The binder covers a stretch of strands and an adjoining helical patch on its target, a Telluria group protein annotated as containing a putative pyridoxamine 5'-phosphate oxidase domain. The binder is a 67-residue miniprotein that lays its second and third helices across this surface. All structures and outcomes here are computed, and none has been tested experimentally.

Target sequence: MSAPTLDPGQIAFMRSGVSISVASCDRNGMPQLVRAIGCRVSDDGRRVTVFVPEKKSQAVQRDIFATGAIAVAFTQPSTHRTMQLKSRDARVSALQPDDVQLVEAYRDAFVAEVGAIGFREAMVRTLLSCLPEELVALSFCPSEAYSQTPGPNAGKKLEAGE

Starting binder: MDYLEELLNSGDFKDESKEIKKVLYEAMKEFFTDLEKKDGLSSEEDKEIFKLELLHFKNAILAVKRF

The predicted pose of the binder on its target:
């Protein structure tokens, strides 16, 4: 039952132009959702931070204070390749000085990714808009990781070092 | 958000519980708030992004329900 350590290829996928969908749940298991706009991964590959708009994440933040439960899905729009991370130790954390730049880089990457499949840049930038002072960081150490790539390996659980 | 209601009652979503559909609806409504203020969902092609992001939210719900 060792916790997974994210490798460079997984980190590159997570920071690319993928959709980042965050789910939390309350003590009764009722879920809440928010769309993230970028992530950061610690140097040792064991801590993940996702960035969400404050105004759109109040229910998720409330769940995180109550339960610590989080699931995050990273999905490449063009291929439907998906990676999922789960943990019960999530918390709201402080932004670091360079996090605003990571959010901007993520917006550029997602605009490019969905632009290739026909979505307009101005629409996408409006969807991902958030004032820098309104960003919230959610931090966790993944206890489980899954890959869901269309094909024969769909739904396989990722193990440490894989 | 008449299109979102249509999506949730069709296809991959029609068999989801009322509670899950409400969670999906509210999250999508929040995500698209700024775009709706600008009347930015004026074409059928723009509406395809609703489908994309709704499916991605469903993946996250399924993941959290497996705790």
């Amino acid at each position: 039952m060792s916790a997974p350590t994210l490798d460079p290829g997984q980190i590159a996928f997570m920071r690319s132009g993928v959709s980042i969908s965050v789910a939390s749940c309350d003590r009764n298991g009722m879920p809440q959702l928010v769309r993230a706009i970028g992530c950061r991964v610690s140097d040792d590959g064991r801590r993940v931070t996702v960035f969400v708009p404050e105004k759109k994440s109040q229910a998720v933040q409330r769940d995180i204070f109550a339960t610590g439960a989080i699931a995050v899905a990273f999905t490449q729009p063009s291929t439907h390749r998906t990676m999922q991370l789960k943990s019960r130790d999530a918390r709201v954390s402080a932004l670091q000085p360079d996090d605003v730049q990571l959010v901007e880089a993520y917006r550029d990457a997602f605009v490019a990714e969905v632009g290739a499949i026909g979505f307009r840049e101005a629409m996408v930038r409006t969807l991902l808009s958030c004032l820098p002072e309104e960003l919230v960081a959610l931090s966790f150490c993944p206890s489980e990781a899954y890959s869901q790539t269309p094909g024969p390996n769909a739904g396989k659980k990722l193990e440490a070092g894989e | 958000m008449d299109y979102l209601e249509e999506l949730l009652n069709s296809g991959d979503f029609k068999d989801e519980s009322k509670e899950i559909k409400k969670v999906l609806y509210e999250a999508m409504k929040e995500f698209f708030t700024d775009l709706e203020k600008k009347d930015g969902l004026s074409s059928e092609e723009d509406k395809e992004i609703f489908k994309l992001e709704l499916l991605h939210f469903k993946n996250a719900i399924l993941a959290v329900k497996r705790f």

The first design changes V to D at position 23, in the binder's second helix, where the valine rests against target L33. Predicted binding is about the same, so the starting binder remains the running best. The aspartate lies against target P31 instead, while binder M28 picks up L33, which may make up for the lost hydrophobic contact.

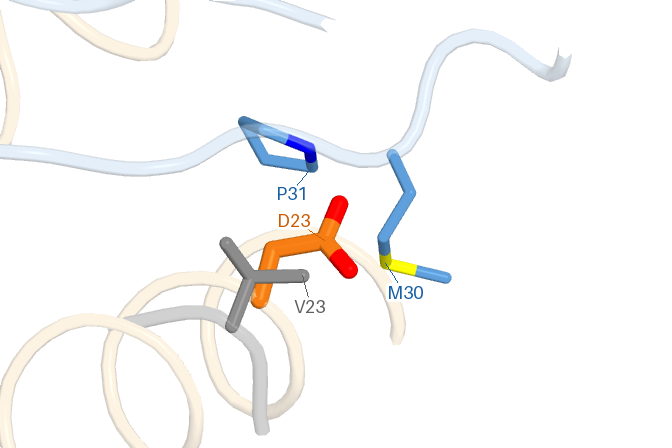
V to D at position 23 near target M30 and P31, with the old binder overlaid on the new pose, the old side chain gray, the new one orange and target residues blue. In every panel, a dashed line is a polar contact in that particular model; the description keeps to bonds found in a majority of the models.

Two turns along, binder F31 sits against target R35, L127 and L128. With F to Q at position 31, the design comes out level in the prediction. Glutamine keeps R35 and L127 and hydrogen-bonds to the L127 backbone, plausibly trading some nonpolar surface for a polar contact.

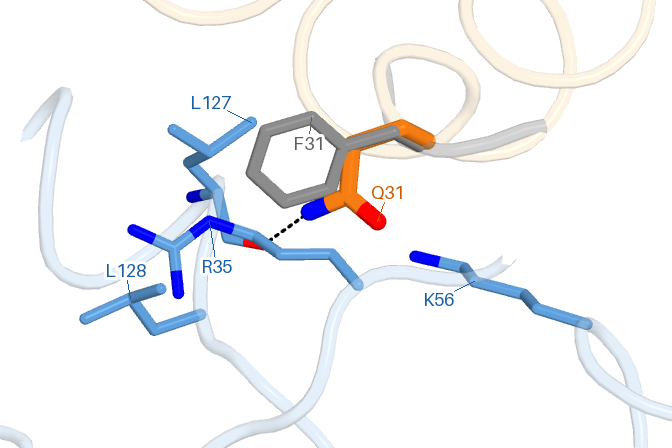
F to Q at position 31, with target R35, K56, L127 and L128.

F to S at position 31 takes the same ring away from those three target residues. Predicted binding again hardly moves. Serine only grazes target R35, K56 and L127, which suggests that neither the ring nor the glutamine's hydrogen bond is essential.

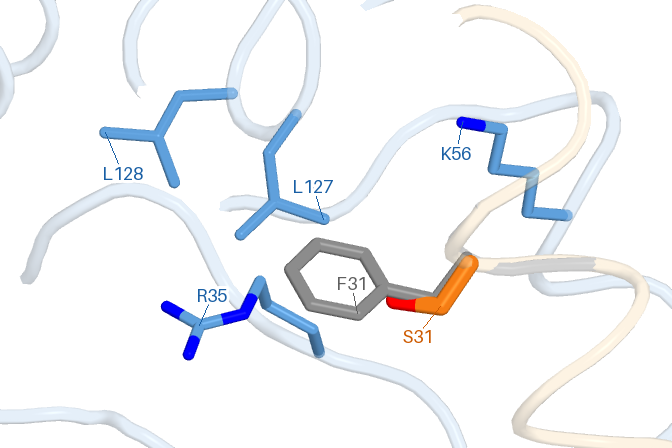
F to S at position 31, beside target R35, K56, L127 and L128.

The binder ends in F67, which lies over target A69, I70, K86, S87 and R88. The edit is F to M at position 67. Predicted binding is stronger, and this becomes the running best. Methionine gives up A69 and I70, keeps the other three and adds a backbone hydrogen bond to R88. A flexible side chain may let the end of the chain settle closer to the target strand.

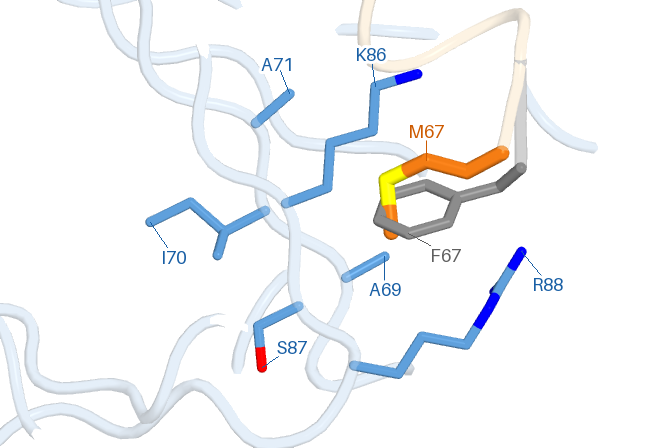
F to M at position 67, with target A69, I70, A71, K86, S87 and R88.

In the third helix, binder I49 meets a hydrophobic patch of target F119, M123 and L127. I to L at position 49 makes no real difference to predicted binding and is not kept. Leucine holds F119 and M123 but lets go of L127, apparently an adequate fit for a side chain of the same size and character.

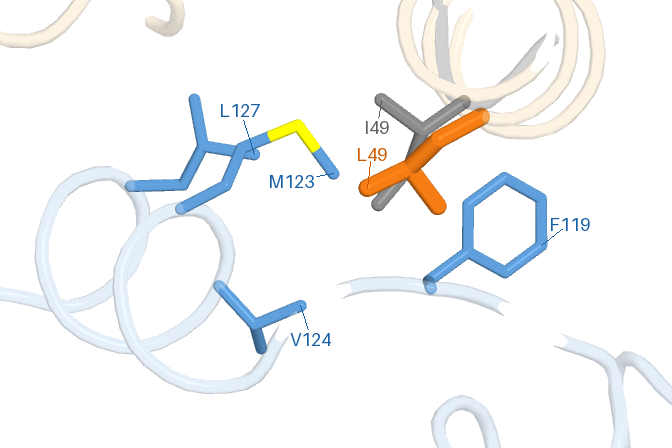
I to L at position 49, facing target F119, M123, V124 and L127.

Next is A to F at position 27, where the alanine tucks against target L33. The design comes out behind in the prediction. The ring reaches both L33 and V34, but binder I20, F31 and F32 each lose a contact. The helix probably passes too close to the target here to take such bulk without readjusting.

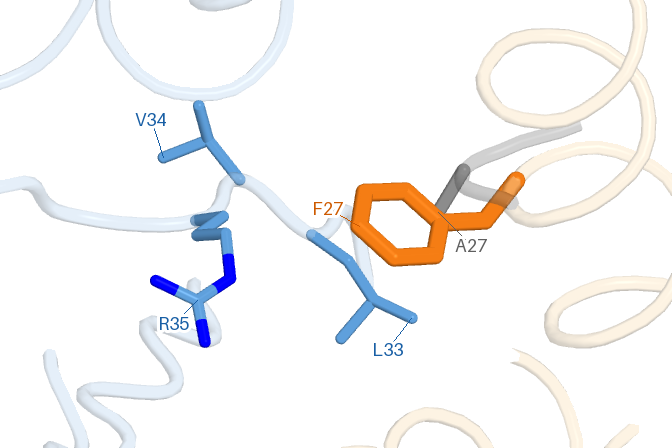
A to F at position 27, against target L33, V34 and R35.

Binder E53 hydrogen-bonds to target S19 and lies along R35, forming a salt bridge with it. E to D at position 53 shortens the side chain by one carbon. The predicted loss is large. Aspartate keeps the salt bridge but neither the S19 bond nor the packing along R35, so reach seems to matter as well as charge.

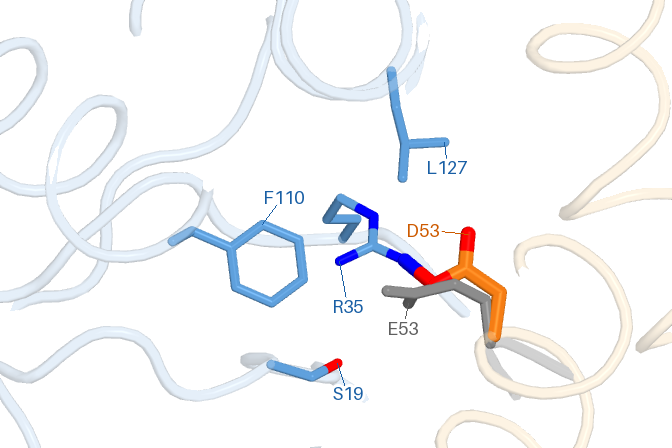
E to D at position 53, with target S19, R35, F110 and L127.

One turn on, binder F57 spans target S21, L33, V34 and R35. With F to I at position 57, the design is expected to be a much weaker binder. Isoleucine touches only S21 and L33, and the whole binder shifts on the target. Its branch next to the backbone may fit poorly where this helix presses on the strands.

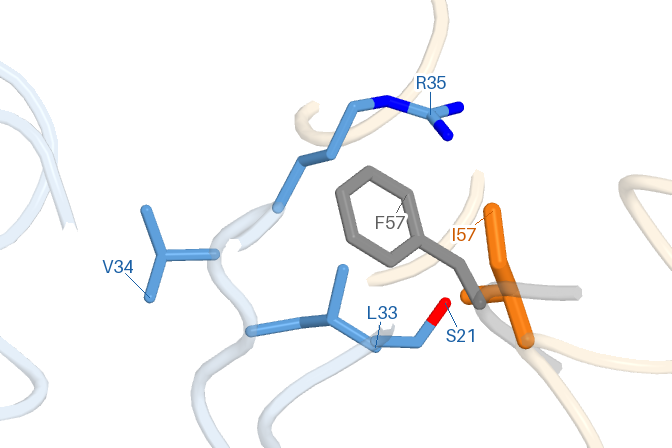
F to I at position 57, over target S21, L33, V34 and R35.

A to R at position 63 replaces an alanine whose contribution is a backbone hydrogen bond to target K86. Predicted binding is far weaker. Arginine contacts target A71, Q84, K86 and Y146 and hydrogen-bonds to Q84, but the backbone bond is gone. The long side chain likely obstructs the close approach that bond needs, and its charge may sit badly beside K86.

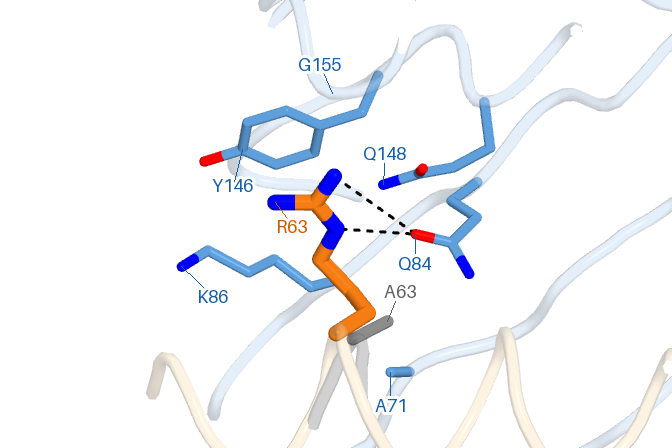
A to R at position 63, among target A71, Q84, K86, Y146, Q148 and G155.

The following design makes the edit A to T at position 63, at the same alanine bonded to target K86. It falls behind in the prediction, though by less than arginine. Threonine touches target A71 and K86 and bonds to Q84, and it too forfeits the backbone bond. Even modest extra bulk seems costly here.

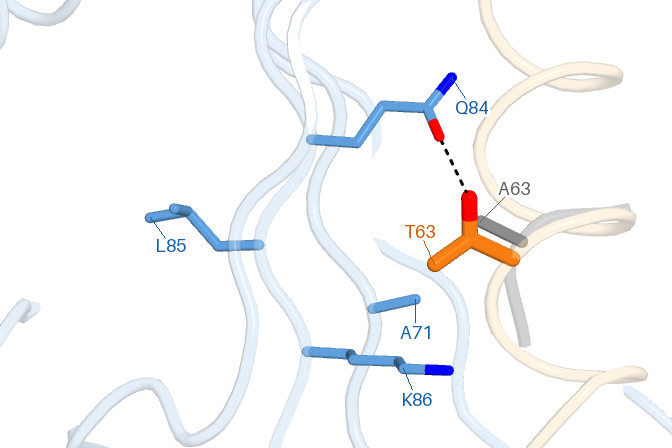
A to T at position 63, with target A71, Q84, L85 and K86.

The neighbouring binder V64 nestles among target A23, S24, C25 and A71. V to L at position 64 gives a predicted loss. Leucine keeps all four and adds target P31, while binder E53, L-free neighbours aside, loses its packing on R35, F57 leaves S21 and I61 leaves P31. The longer side chain may prop the helix away from a hollow that valine already fills.

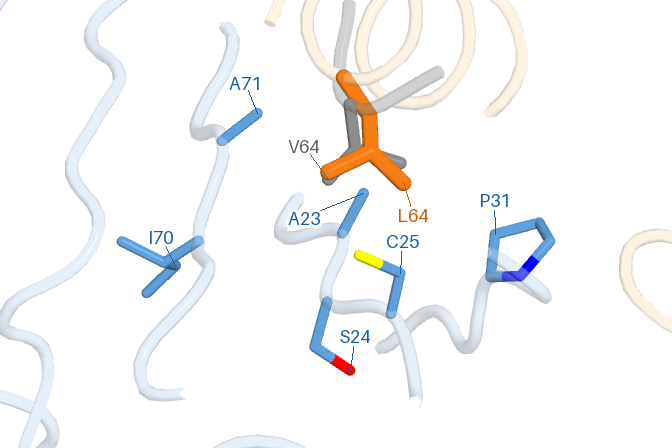
V to L at position 64, with target A23, S24, C25, P31, I70 and A71.

Binder D46 forms a salt bridge with target R120 and touches M123. After D to Y at position 46, predicted binding is essentially unchanged, and the running best stands. Tyrosine merely brushes M123 and the bridge is lost, so this ion pair seems to contribute little.

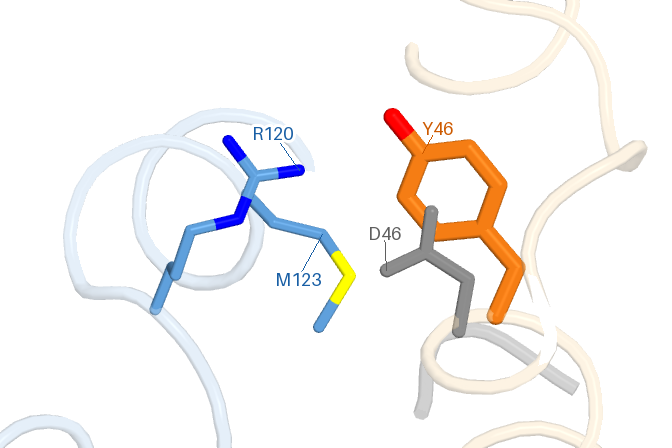
D to Y at position 46, near target R120 and M123.

F to L at position 57 returns to the ring spanning target S21, L33, V34 and R35. This design comes out ahead in the prediction and becomes the running best. Leucine touches only S21 and L33, just as isoleucine did, so those contacts cannot explain the opposite outcomes. Leucine branches farther from the backbone and suits a helix better, which may let it seat well. The second helix also adjusts: binder V23 reaches target Q32, L24 reaches L33, and F31 trades R35 and L128 for T126.

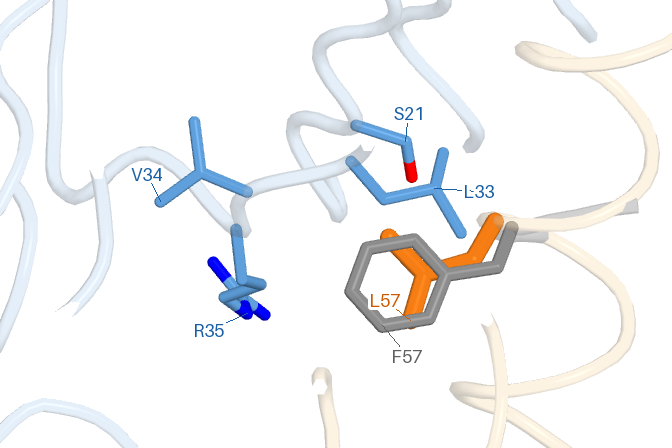
F to L at position 57, with target S21, L33, V34 and R35.

In this running best, binder D39 forms a salt bridge with target R120. The edit D to H at position 39 yields a design expected to be a weaker binder. Histidine lies against target A122 and M123 and hydrogen-bonds to T126 and the A122 backbone. These contacts apparently do not repay the lost charge pairing, although binder I49 also slips off M123.

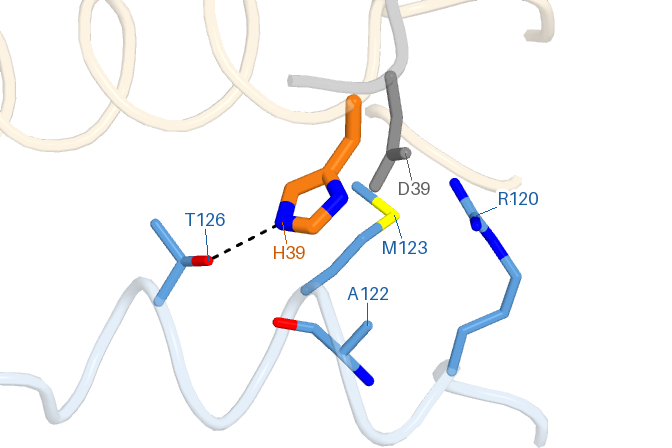
D to H at position 39, with target R120, A122, M123 and T126.

Binder I49 now rests on target F119 and M123. With I to T at position 49, predicted binding is weaker. Threonine touches the same two residues, so the likely cause is chemical: it offers less nonpolar surface and brings a hydroxyl into an oily patch.

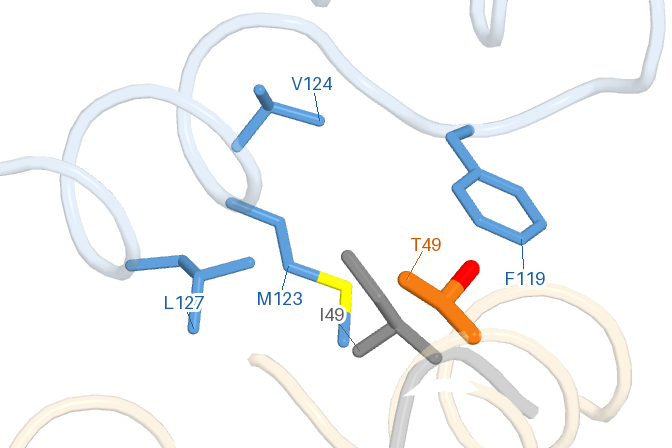
I to T at position 49, beside target F119, M123, V124 and L127.

At the other end of the interface, binder E19 leans on target M30. E to Q at position 19 leaves the prediction where it was and is not carried forward. Glutamine makes the same contact, which suggests that the charge matters little.

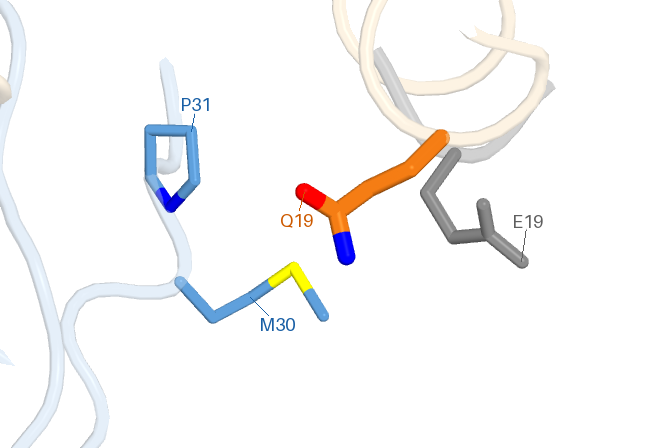
E to Q at position 19, with target M30 and P31.

I to F at position 49 again replaces the isoleucine on target F119 and M123. The result is neither a predicted gain nor a loss, and isoleucine stays. The ring extends to target F110, V114, V124 and L127 as well, while binder L52 loses target P77. The patch evidently has room for it, but the wider contact brings no predicted benefit.

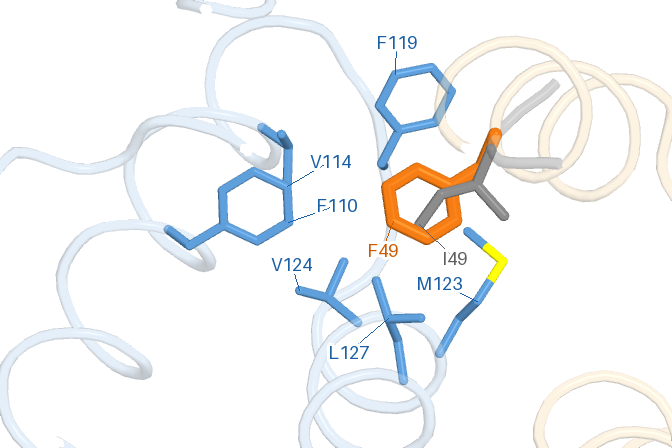
I to F at position 49, among target F110, V114, F119, M123, V124 and L127.

The best design overall carries two edits, F to M at position 67 and F to L at position 57. Its interface is confidently modelled, and it is expected to be a much stronger binder than the start.

Final binder: MDYLEELLNSGDFKDESKEIKKVLYEAMKEFFTDLEKKDGLSSEEDKEIFKLELLHLKNAILAVKRM

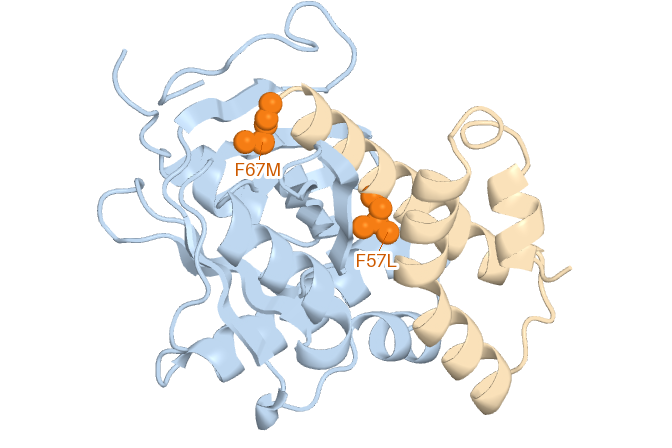
The whole final complex, with the target pale blue, the binder pale orange and the side chains that differ from the start as orange spheres.

For this target, the predictions favor a binder whose third helix fits closely against the strands. They favor glutamate at position 53 to reach target S19 and R35, leucine at 57 on S21 and L33, alanine at 63 with its backbone bond to K86, and valine at 64 in the hollow by A23 and C25. Methionine is preferred to phenylalanine at 67, beside target R88. On the helical patch, position 49 needs a hydrophobic side chain, with isoleucine, leucine and phenylalanine all serving, and aspartate is preferred to histidine at 39, opposite target R120. Binder positions 19, 23, 31 and 46 tolerate the substitutions tried. The predictions argue against extra bulk at 27, 63 and 64, a shorter acid at 53, isoleucine at 57 and threonine at 49, even when the new side chain touches more of the target.